# Maturing a nanobody against acyl carrier protein

The target is acyl carrier protein from Chloroflexota, possibly one domain of it: MNGASILETTDTQITDKVRDVLAATFNVDASEVSPELEFGDLPQWDSMGHMDVMMALEESFGFEINAETISDLTSIALIVEHVNRKK

The starting binder is a nanobody, the first parent: EVQLVESGGGLVQPGGSLRLSCAASGFTSSIDAMAWFRQAPGKEREFVAESNRDGGTGYGASVVGRFTMSRDDSKNTVYLQMNSLRAEDTAVYYCAAIVVRGRHGLSTYWGQGTLVTVSS

Computed backbone of the complex, before any changes:
Amino acid sequence: MNGASILETTDTQITDKVRDVLAATFNVDASEVSPELEFGDLPQWDSMGHMDVMMALEESFGFEINAETISDLTSIALIVEHVNRKK
Amino acid sequence: EVQLVESGGGLVQPGGSLRLSCAASGFTSSIDAMAWFRQAPGKEREFVAESNRDGGTGYGASVVGRFTMSRDDSKNTVYLQMNSLRAEDTAVYYCAAIVVRGRHGLSTYWGQGTLVTVSS
Repeated sequence: MNGASILETTDTQITDKVRDVLAATFNVDASEVSPELEFGDLPQWDSMGHMDVMMALEESFGFEINAETISDLTSIALIVEHVNRKK
Repeated sequence: EVQLVESGGGLVQPGGSLRLSCAASGFTSSIDAMAWFRQAPGKEREFVAESNRDGGTGYGASVVGRFTMSRDDSKNTVYLQMNSLRAEDTAVYYCAAIVVRGRHGLSTYWGQGTLVTVSS
């Protein structure tokens, strides 16, 4: 059985969930949170907003907040990749 | 060299107060935000408080109303005033600095921590 098809579907679902978490955190519509969004692309996603994002992601996905994750998880794509590596 | 040095930790009884300090030195760029985190034995690091350059502040749900973060820009130092302390506040408290790098990046720097023990 080919696992690549399942992983692609999971990535799409995780991407949509991450977008919803960020939209709720920023109090904006999900259409404003594109899958390509990065830190600094929205005025709400500044240094303080990034901490709010990290707290919301920890609550939603259970991953750690530390120096590495705060510095590394600066885009939707990178956040999705991190969620996929955590169980 | 970049340094964050925490101080002010110690032993305090429940209901007591303590003030932590974090002095930043060696930064060549403006610090965009400073934050406090804590880690109790056997637990994950938990967000406590943050303050940005514009004076905005935020607090973790477990400390809001009891802890206050403040800032002295002339000394490049932030403080954490901790009131109504409880046993569950026992942890090593870490200071963090966030520096924005370009349009989409940031670097995070951490101090070595200061121990707060709340015990009767």

All structures and binding changes described here were computed with a structure prediction model, and none was measured in the lab. Residues are numbered sequentially along each chain.

## D32E

In the model, D32E seemed to diminish affinity, and by a large margin. The parent was kept. Asp32 sits in the binder's CDR1, where it had only a loose approach to the target's Ser47. With Glu32, no trustworthy placement against the target was predicted. The mutation keeps the negative charge and adds only a little length, so the contacts do not explain so large a loss.

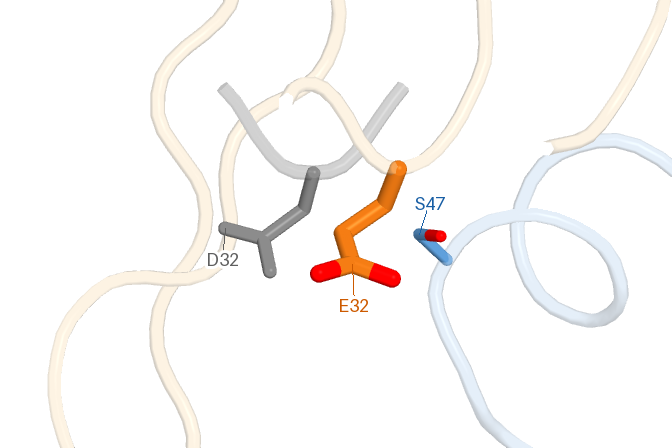
D32E in CDR1 near the target's Ser47, with the old side chain in gray, the new one in orange and the target in blue. Each close-up shows one of several predicted models, with close polar atoms joined by dashes; the text follows the consensus of the predictions, so the two can differ.

## V100I and T108V

Within the binder, the paired V100I and T108V change did not noticeably alter its predicted affinity for the target, and the parent stayed in place. Both positions are in CDR3. Residue 100 rested against the target's Phe39 as valine and did so again as isoleucine. Thr108 had touched the target's Ala67 and made two hydrogen bonds to Ser71, one of them through its backbone. Val108 lost both bonds, kept Ala67 and gained Ile70. The added nonpolar contact may have offset the lost bonds, though the pair cannot be separated here.

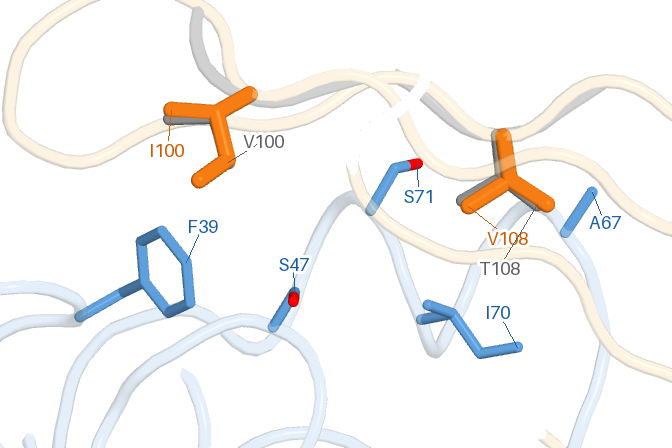
V100I and T108V in CDR3, with the target's Phe39, Ser47, Ala67, Ile70 and Ser71.

## T108A

Seemingly, the T108A mutant's predicted affinity for the target, compared with that of the parent, was higher. It became the new parent. Ala108 gave up the threonine's side-chain hydrogen bond to the target's Ser71 but kept the one from its backbone. It also stayed against Ala67 and gained contact with Ile70. Nearby, the binder's Leu106 lost its touch on Ser71. A plausible reason for the gain is that a small nonpolar side chain suits the nonpolar surface formed by Ala67 and Ile70 better than a polar one.

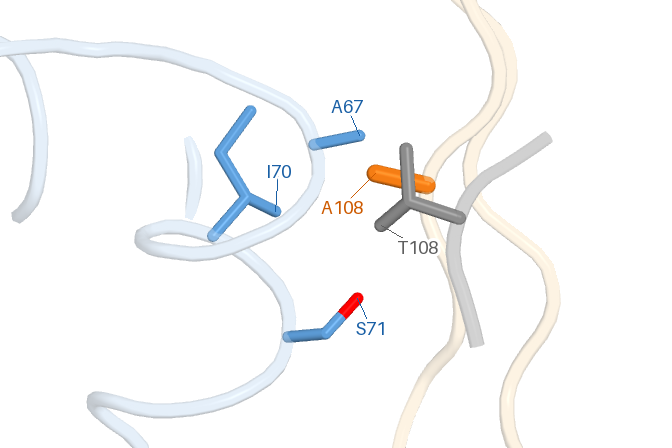
T108A in CDR3, with the target's Ala67, Ile70 and Ser71.

## A33L

Entry for A33L: relative to the parent, predicted binding improved, and the mutation was carried forward. In this parent, Ala33 of CDR1 came only loosely near the target's Ser47 and Met48. Leu33 pressed against both and reached Met51 as well, all three on a helical part of the target. The binder's Ile98 also gained contact with the target's Ile70. The likely reason is size: leucine offers the two methionines far more nonpolar surface than alanine can.

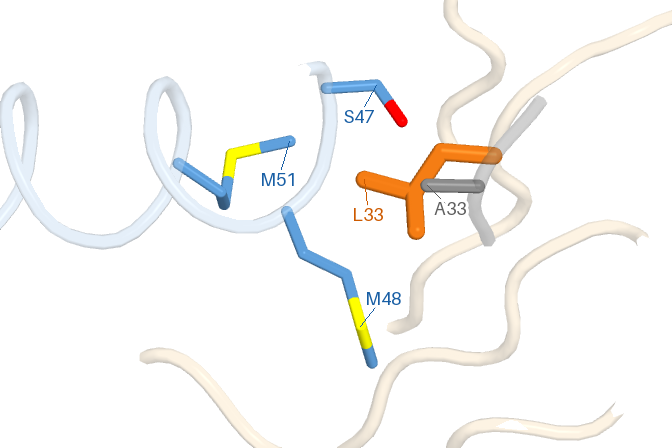
A33L in CDR1, with the target's Ser47, Met48 and Met51.

## I98L

On this prediction, I98L would make binding no different, so the parent remained. Ile98 lies in CDR3 and was in contact with the target's Met51 and Ile70. Leu98 touched the same two residues. The two side chains are equally nonpolar and almost equal in size, which probably explains why the exchange on its own was neutral.

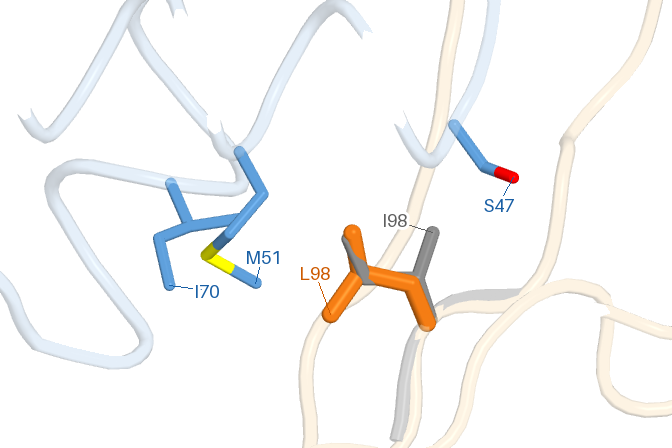
I98L in CDR3, with the target's Ser47, Met51 and Ile70.

## G56I

G56I seemed to leave affinity intact in the model, and the parent was not replaced. Gly56, in CDR2, has no side chain to offer and lay at the margin of the target's Met48. Ile56 made firm contact with that methionine. On chemistry alone, a new nonpolar contact might be expected to help, yet no gain was predicted, and the contacts do not show why.

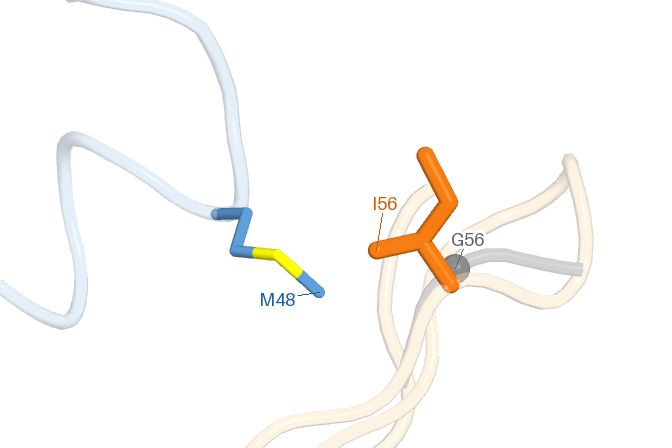
G56I in CDR2, with the target's Met48.

## L33F

Within the binder, the L33F change did not appreciably alter its predicted affinity for the target. The parent, with Leu33, was retained. Phe33 met the same three target residues as the leucine: Ser47, Met48 and Met51. There were changes further away. The binder's Phe37 gained Met55, its Ile98 gained Ser47, and its Arg45 formed a salt bridge with the target's Glu58, while the binder's Glu44 no longer sat close to that same negative charge. None of this added up to a predicted gain. Leucine and phenylalanine are both large and nonpolar, so they may simply do the same job here.

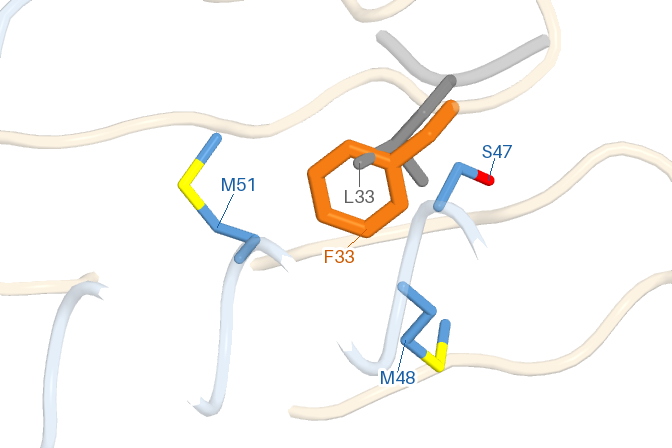
L33F in CDR1, with the target's Ser47, Met48 and Met51.

## E50N and L106I

Seemingly, the E50N and L106I mutant's predicted affinity for the target, compared with that of the parent, was lower, so the parent stood. Glu50, in CDR2, had rested on the target's Met48 despite lying close to the like charge of Asp52. Asn50 removed that repulsion but came only loosely near Met48 and Met51. In CDR3, Leu106 had touched Phe39, His50, Ile70, Ser71 and Thr74, and Ile106 kept only Phe39, His50 and Thr74. The binder's Trp110 gained Asn66 and Ala67. The loss may reflect weaker contact at both mutated positions, but neither mutation can be blamed on its own.

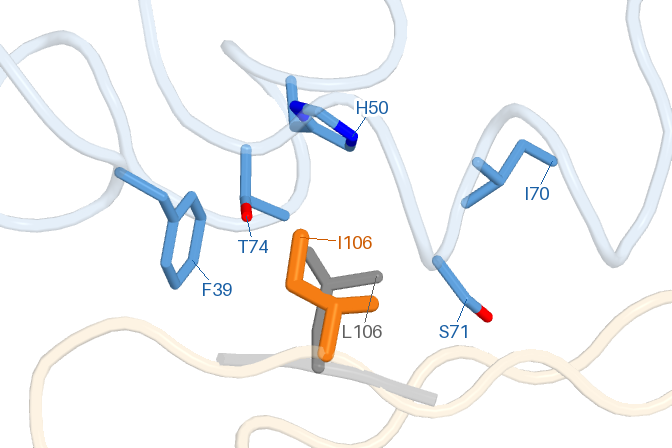
L106I in CDR3, with the target's Phe39, His50, Ile70, Ser71 and Thr74.

## L106W

Entry for L106W: relative to the parent, predicted binding deteriorated severely, and the parent was kept. Leu106 had the widest set of target contacts in CDR3, touching Phe39, His50, Ile70, Ser71 and Thr74. For Trp106, no reliable placement was predicted. Tryptophan is nonpolar enough for these neighbors but much larger than leucine, so excess bulk is the likeliest reason.

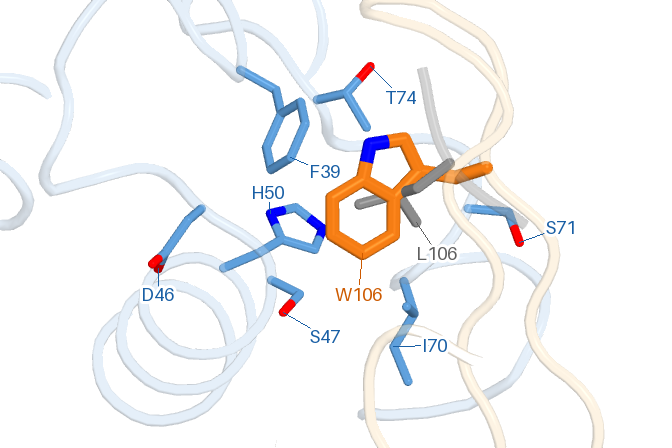
L106W in CDR3, with the target's Phe39, Asp46, Ser47, His50, Ile70, Ser71 and Thr74.

## L33K

On this prediction, L33K would make binding much weaker, and Leu33 stayed in the parent. The leucine had been in contact with the target's Ser47, Met48 and Met51. Lys33 gave no dependable placement at all. Lysine is long enough to reach these residues, but it carries a positive charge that the two methionines cannot pair with, which probably made it a poor replacement.

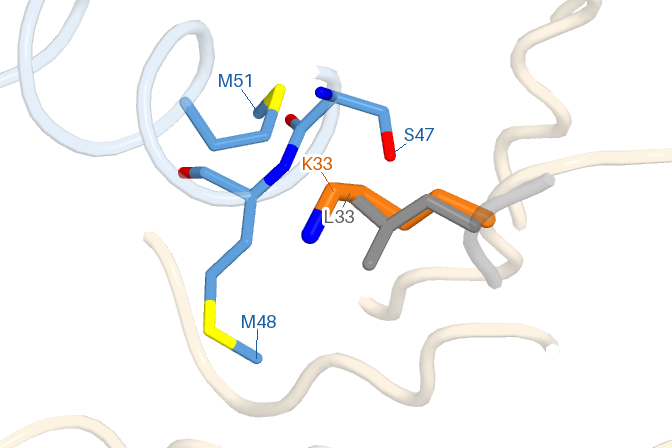
L33K in CDR1, with the target's Ser47, Met48 and Met51.

## I98L and L106I

Together, I98L and L106I seemed to enhance affinity in the model, and the double mutant became the new parent. Leu98 kept its predecessor's contacts with the target's Met51 and Ile70. Ile106 held on to Phe39, His50 and Ile70, added Ser47, and formed a hydrogen bond from its backbone to Ser71, while giving up Thr74. The binder's Trp110 also came to rest on Asn66. I98L had been neutral by itself in the same parent, so the gain depended on L106I or on the two acting together. L106I had no test alone, which leaves that question open.

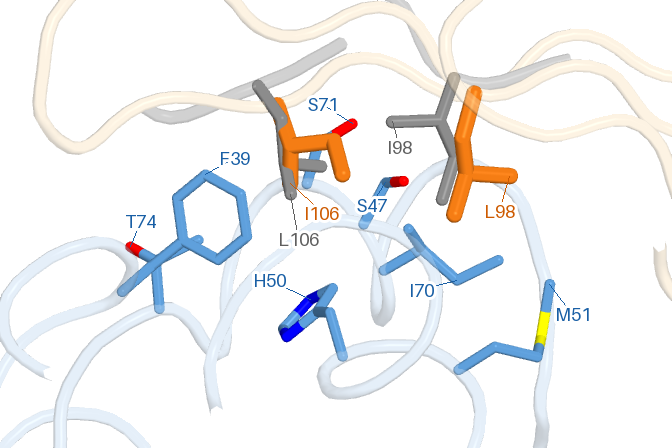
I98L and L106I in CDR3, with the target's Phe39, Ser47, His50, Met51, Ile70, Ser71 and Thr74.

## L33Y and I106Q

Within the binder, the joint L33Y and I106Q change sharply decreased its predicted affinity for the target, so the parent was unchanged. Tyr33 still met the target's Ser47, Met48 and Met51. Gln106 kept Phe39 and His50 and made a hydrogen bond to Ser47, but lost Ile70 and the backbone hydrogen bond to Ser71. Elsewhere in the binder, Phe37 lost Ile65, Trp110 lost Asn66 and Leu98 gained Ser47. Glutamine's polarity may suit this nonpolar surroundings poorly, although the pairing leaves each mutation's share unknown.

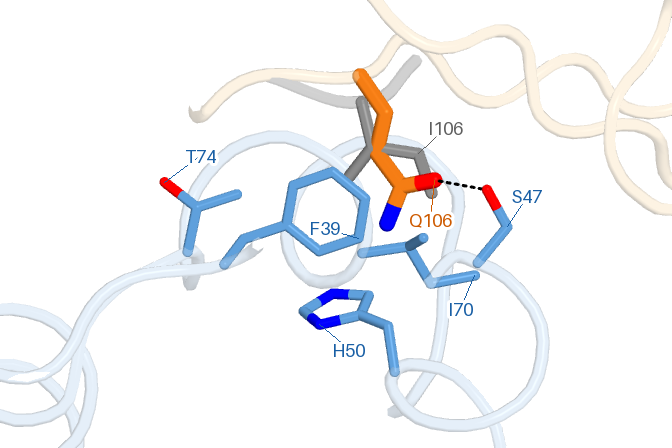
I106Q in CDR3, with the target's Phe39, Ser47, His50, Ile70 and Thr74.

## R103H

Seemingly, the R103H mutant's predicted affinity for the target, compared with that of the parent, was about the same, and the parent kept its arginine. Arg103, in CDR3, had formed a salt bridge with the target's Asp41. His103 lost it and hovered near Phe39 and Gly40 without firm contact. The salt bridge therefore seems to have contributed little to the predicted binding.

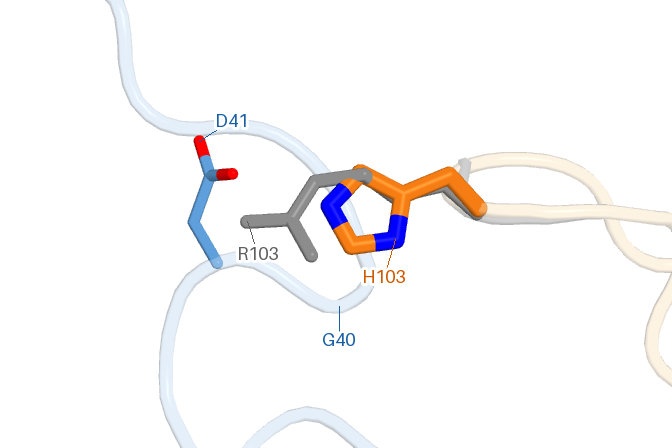
R103H in CDR3, with the target's Gly40 and Asp41.

## V100I and A108V

Entry for V100I and A108V: relative to the parent, predicted binding deteriorated, and the parent was retained. Ile100 touched the target's Phe39 just as Val100 had. Val108 kept Ile70 but lost Ala67. The binder's Ile106 fared worse, losing Ser47, Ile70 and its backbone hydrogen bond to Ser71, while its Glu44 moved against the target's Glu64. Valine's extra size at position 108 may have disturbed this part of CDR3, but V100I was present too, so that remains a guess.

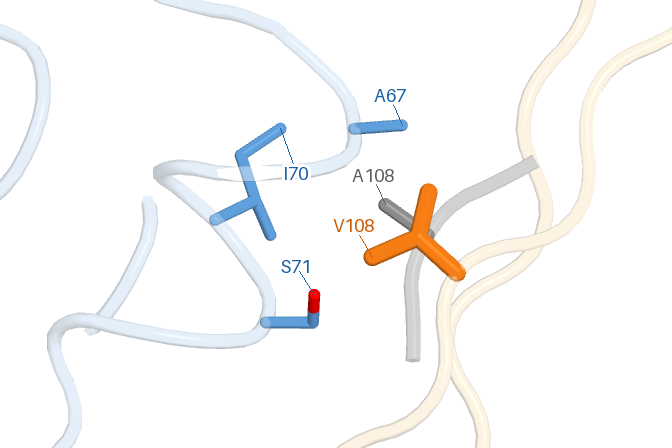
A108V in CDR3, with the target's Ala67, Ile70 and Ser71.

## I106D

On this prediction, I106D would make binding far weaker, and the parent remained. Ile106 had rested on the target's Phe39, Ser47, His50 and Ile70, with its backbone bonded to Ser71. Asp106 had no credible predicted placement. A negative charge is costly to bury beside nonpolar residues such as Phe39 and Ile70, which is a likely cause.

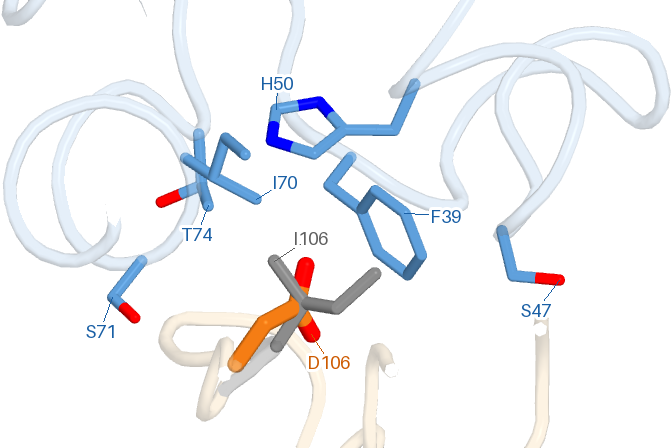
I106D in CDR3, with the target's Phe39, Ser47, His50, Ile70, Ser71 and Thr74.

## I106N

I106N seemed to diminish affinity greatly in the model, leaving the parent in place. Asn106 still hydrogen-bonded to the target's Ser71 through its backbone, but its side chain lost Phe39, Ser47, His50 and Ile70. Around it, the binder's Leu98 exchanged Met51 and Ile70 for Ser47, and His104 lost its contact with Glu38. Asparagine is uncharged, so polarity alone may be enough to spoil this position, and the backbone bond did not make up for it.

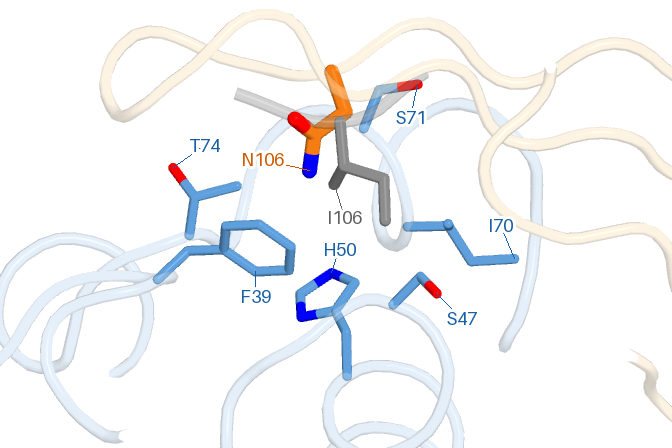
I106N in CDR3, with the target's Phe39, Ser47, His50, Ile70, Ser71 and Thr74.

## R103G and S107P

Within the binder, the combined R103G and S107P change decreased its predicted affinity for the target by a wide margin. The parent was kept. Gly103 had no lasting contact with the target, so the salt bridge to Asp41 was gone. Residue 107 stayed at the edge of Ser71 as serine and as proline. Between them, the binder's His104 lost both its contact with Glu38 and its side-chain hydrogen bond to the backbone of Phe39, and Ile106 exchanged Ser47 for Thr74. R103H had also removed the salt bridge without a predicted penalty, so that loss alone is a poor explanation. The pair does not show which mutation did the harm.

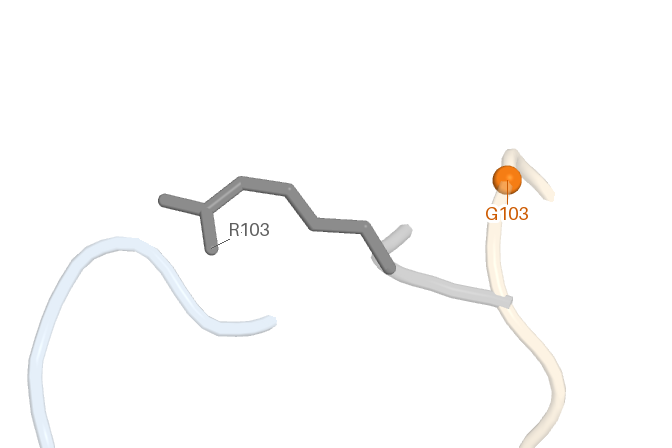
R103G in CDR3, with the old binder laid onto the new pose and no target residue close enough to be drawn.

## I106F

Seemingly, the I106F mutant's predicted affinity for the target, compared with that of the parent, was much lower, and isoleucine stayed in the parent. Phe106 kept the target's Phe39, His50 and Ile70 and gained Thr74, but lost Ser47 and the backbone hydrogen bond to Ser71. Phenylalanine is as nonpolar as this site appears to need, so its greater size is the more likely problem.

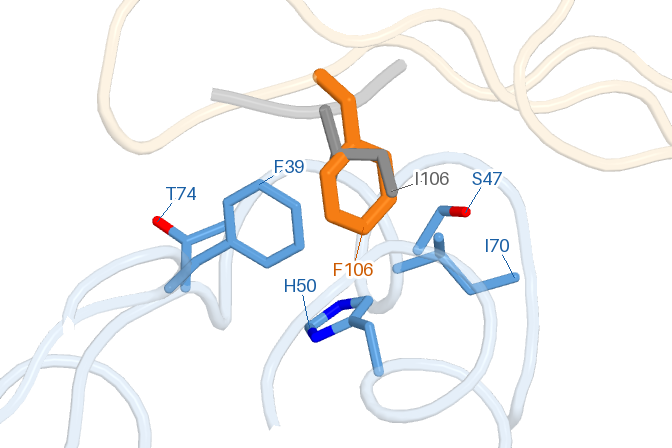
I106F in CDR3, with the target's Phe39, Ser47, His50, Ile70 and Thr74.

## L33K and R103K

Entry for L33K and R103K: relative to the parent, predicted binding deteriorated drastically, and the parent was kept. Neither Lys33 nor Lys103 had a believable placement, so the contacts of Leu33 with Ser47, Met48 and Met51 and the salt bridge of Arg103 with Asp41 could no longer be counted on. L33K had caused a similarly large predicted loss alone in an earlier parent, so it may account for this one. The effect of R103K cannot be read from the pair.

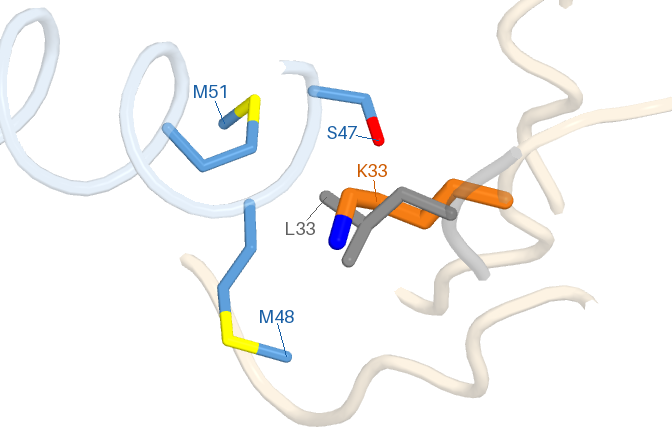
L33K in CDR1, with the target's Ser47, Met48 and Met51.

## The best design

The best design overall was the I98L and L106I double mutant, which also carried T108A and A33L from earlier parents. Its predicted binding was far better than that of the starting nanobody.

Best design: EVQLVESGGGLVQPGGSLRLSCAASGFTSSIDLMAWFRQAPGKEREFVAESNRDGGTGYGASVVGRFTMSRDDSKNTVYLQMNSLRAEDTAVYYCAALVVRGRHGISAYWGQGTLVTVSS

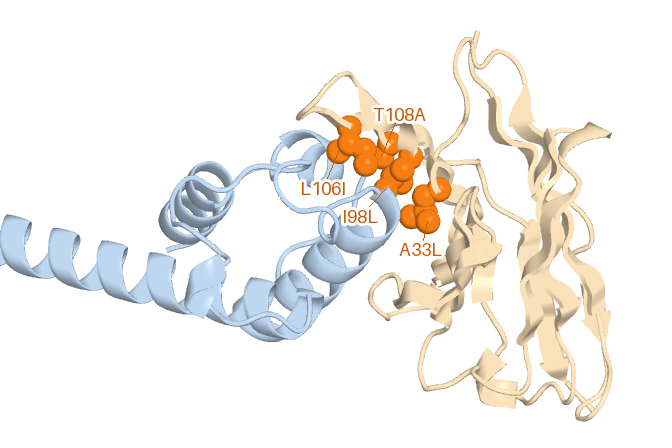
The whole final complex, with the target in pale blue, the binder in pale orange and the side chains that differ from the start as orange spheres.

## What this target wants from a binder

The predictions favor a nonpolar binder surface set against the target's Phe39, Met48, Met51 and Ile70, with Ser47 and Ser71 alongside.

Position 106 was the most demanding. Leucine and isoleucine were the side chains that worked there, and isoleucine belonged to the best design. Tryptophan, phenylalanine, aspartate and asparagine each brought a large predicted loss alone, and glutamine did so alongside L33Y. The position seems to want a nonpolar side chain of middling size, neither bulky and aromatic nor polar.

Position 33 favored a large nonpolar side chain. Leucine improved on alanine, phenylalanine matched leucine, and lysine is best avoided. Tyrosine kept the contacts but was never tested alone.

At position 108, alanine was predicted to be better than threonine. Valine looked less suitable, though it was tried only together with V100I. Position 98 accepted isoleucine or leucine against Met51 and Ile70, and position 100 kept its contact with Phe39 as either valine or isoleucine.

Charge was less decisive at the rim. Histidine could replace Arg103 at no predicted cost, despite the lost salt bridge to Asp41. Glu50 is worth keeping for now, since its only replacement, made together with L106I, was predicted to be worse. Asp32 should also be left alone, even though its contacts do not show why.

Finally, extra contacts were not a reliable guide. G56I and L33F both added some without any predicted gain.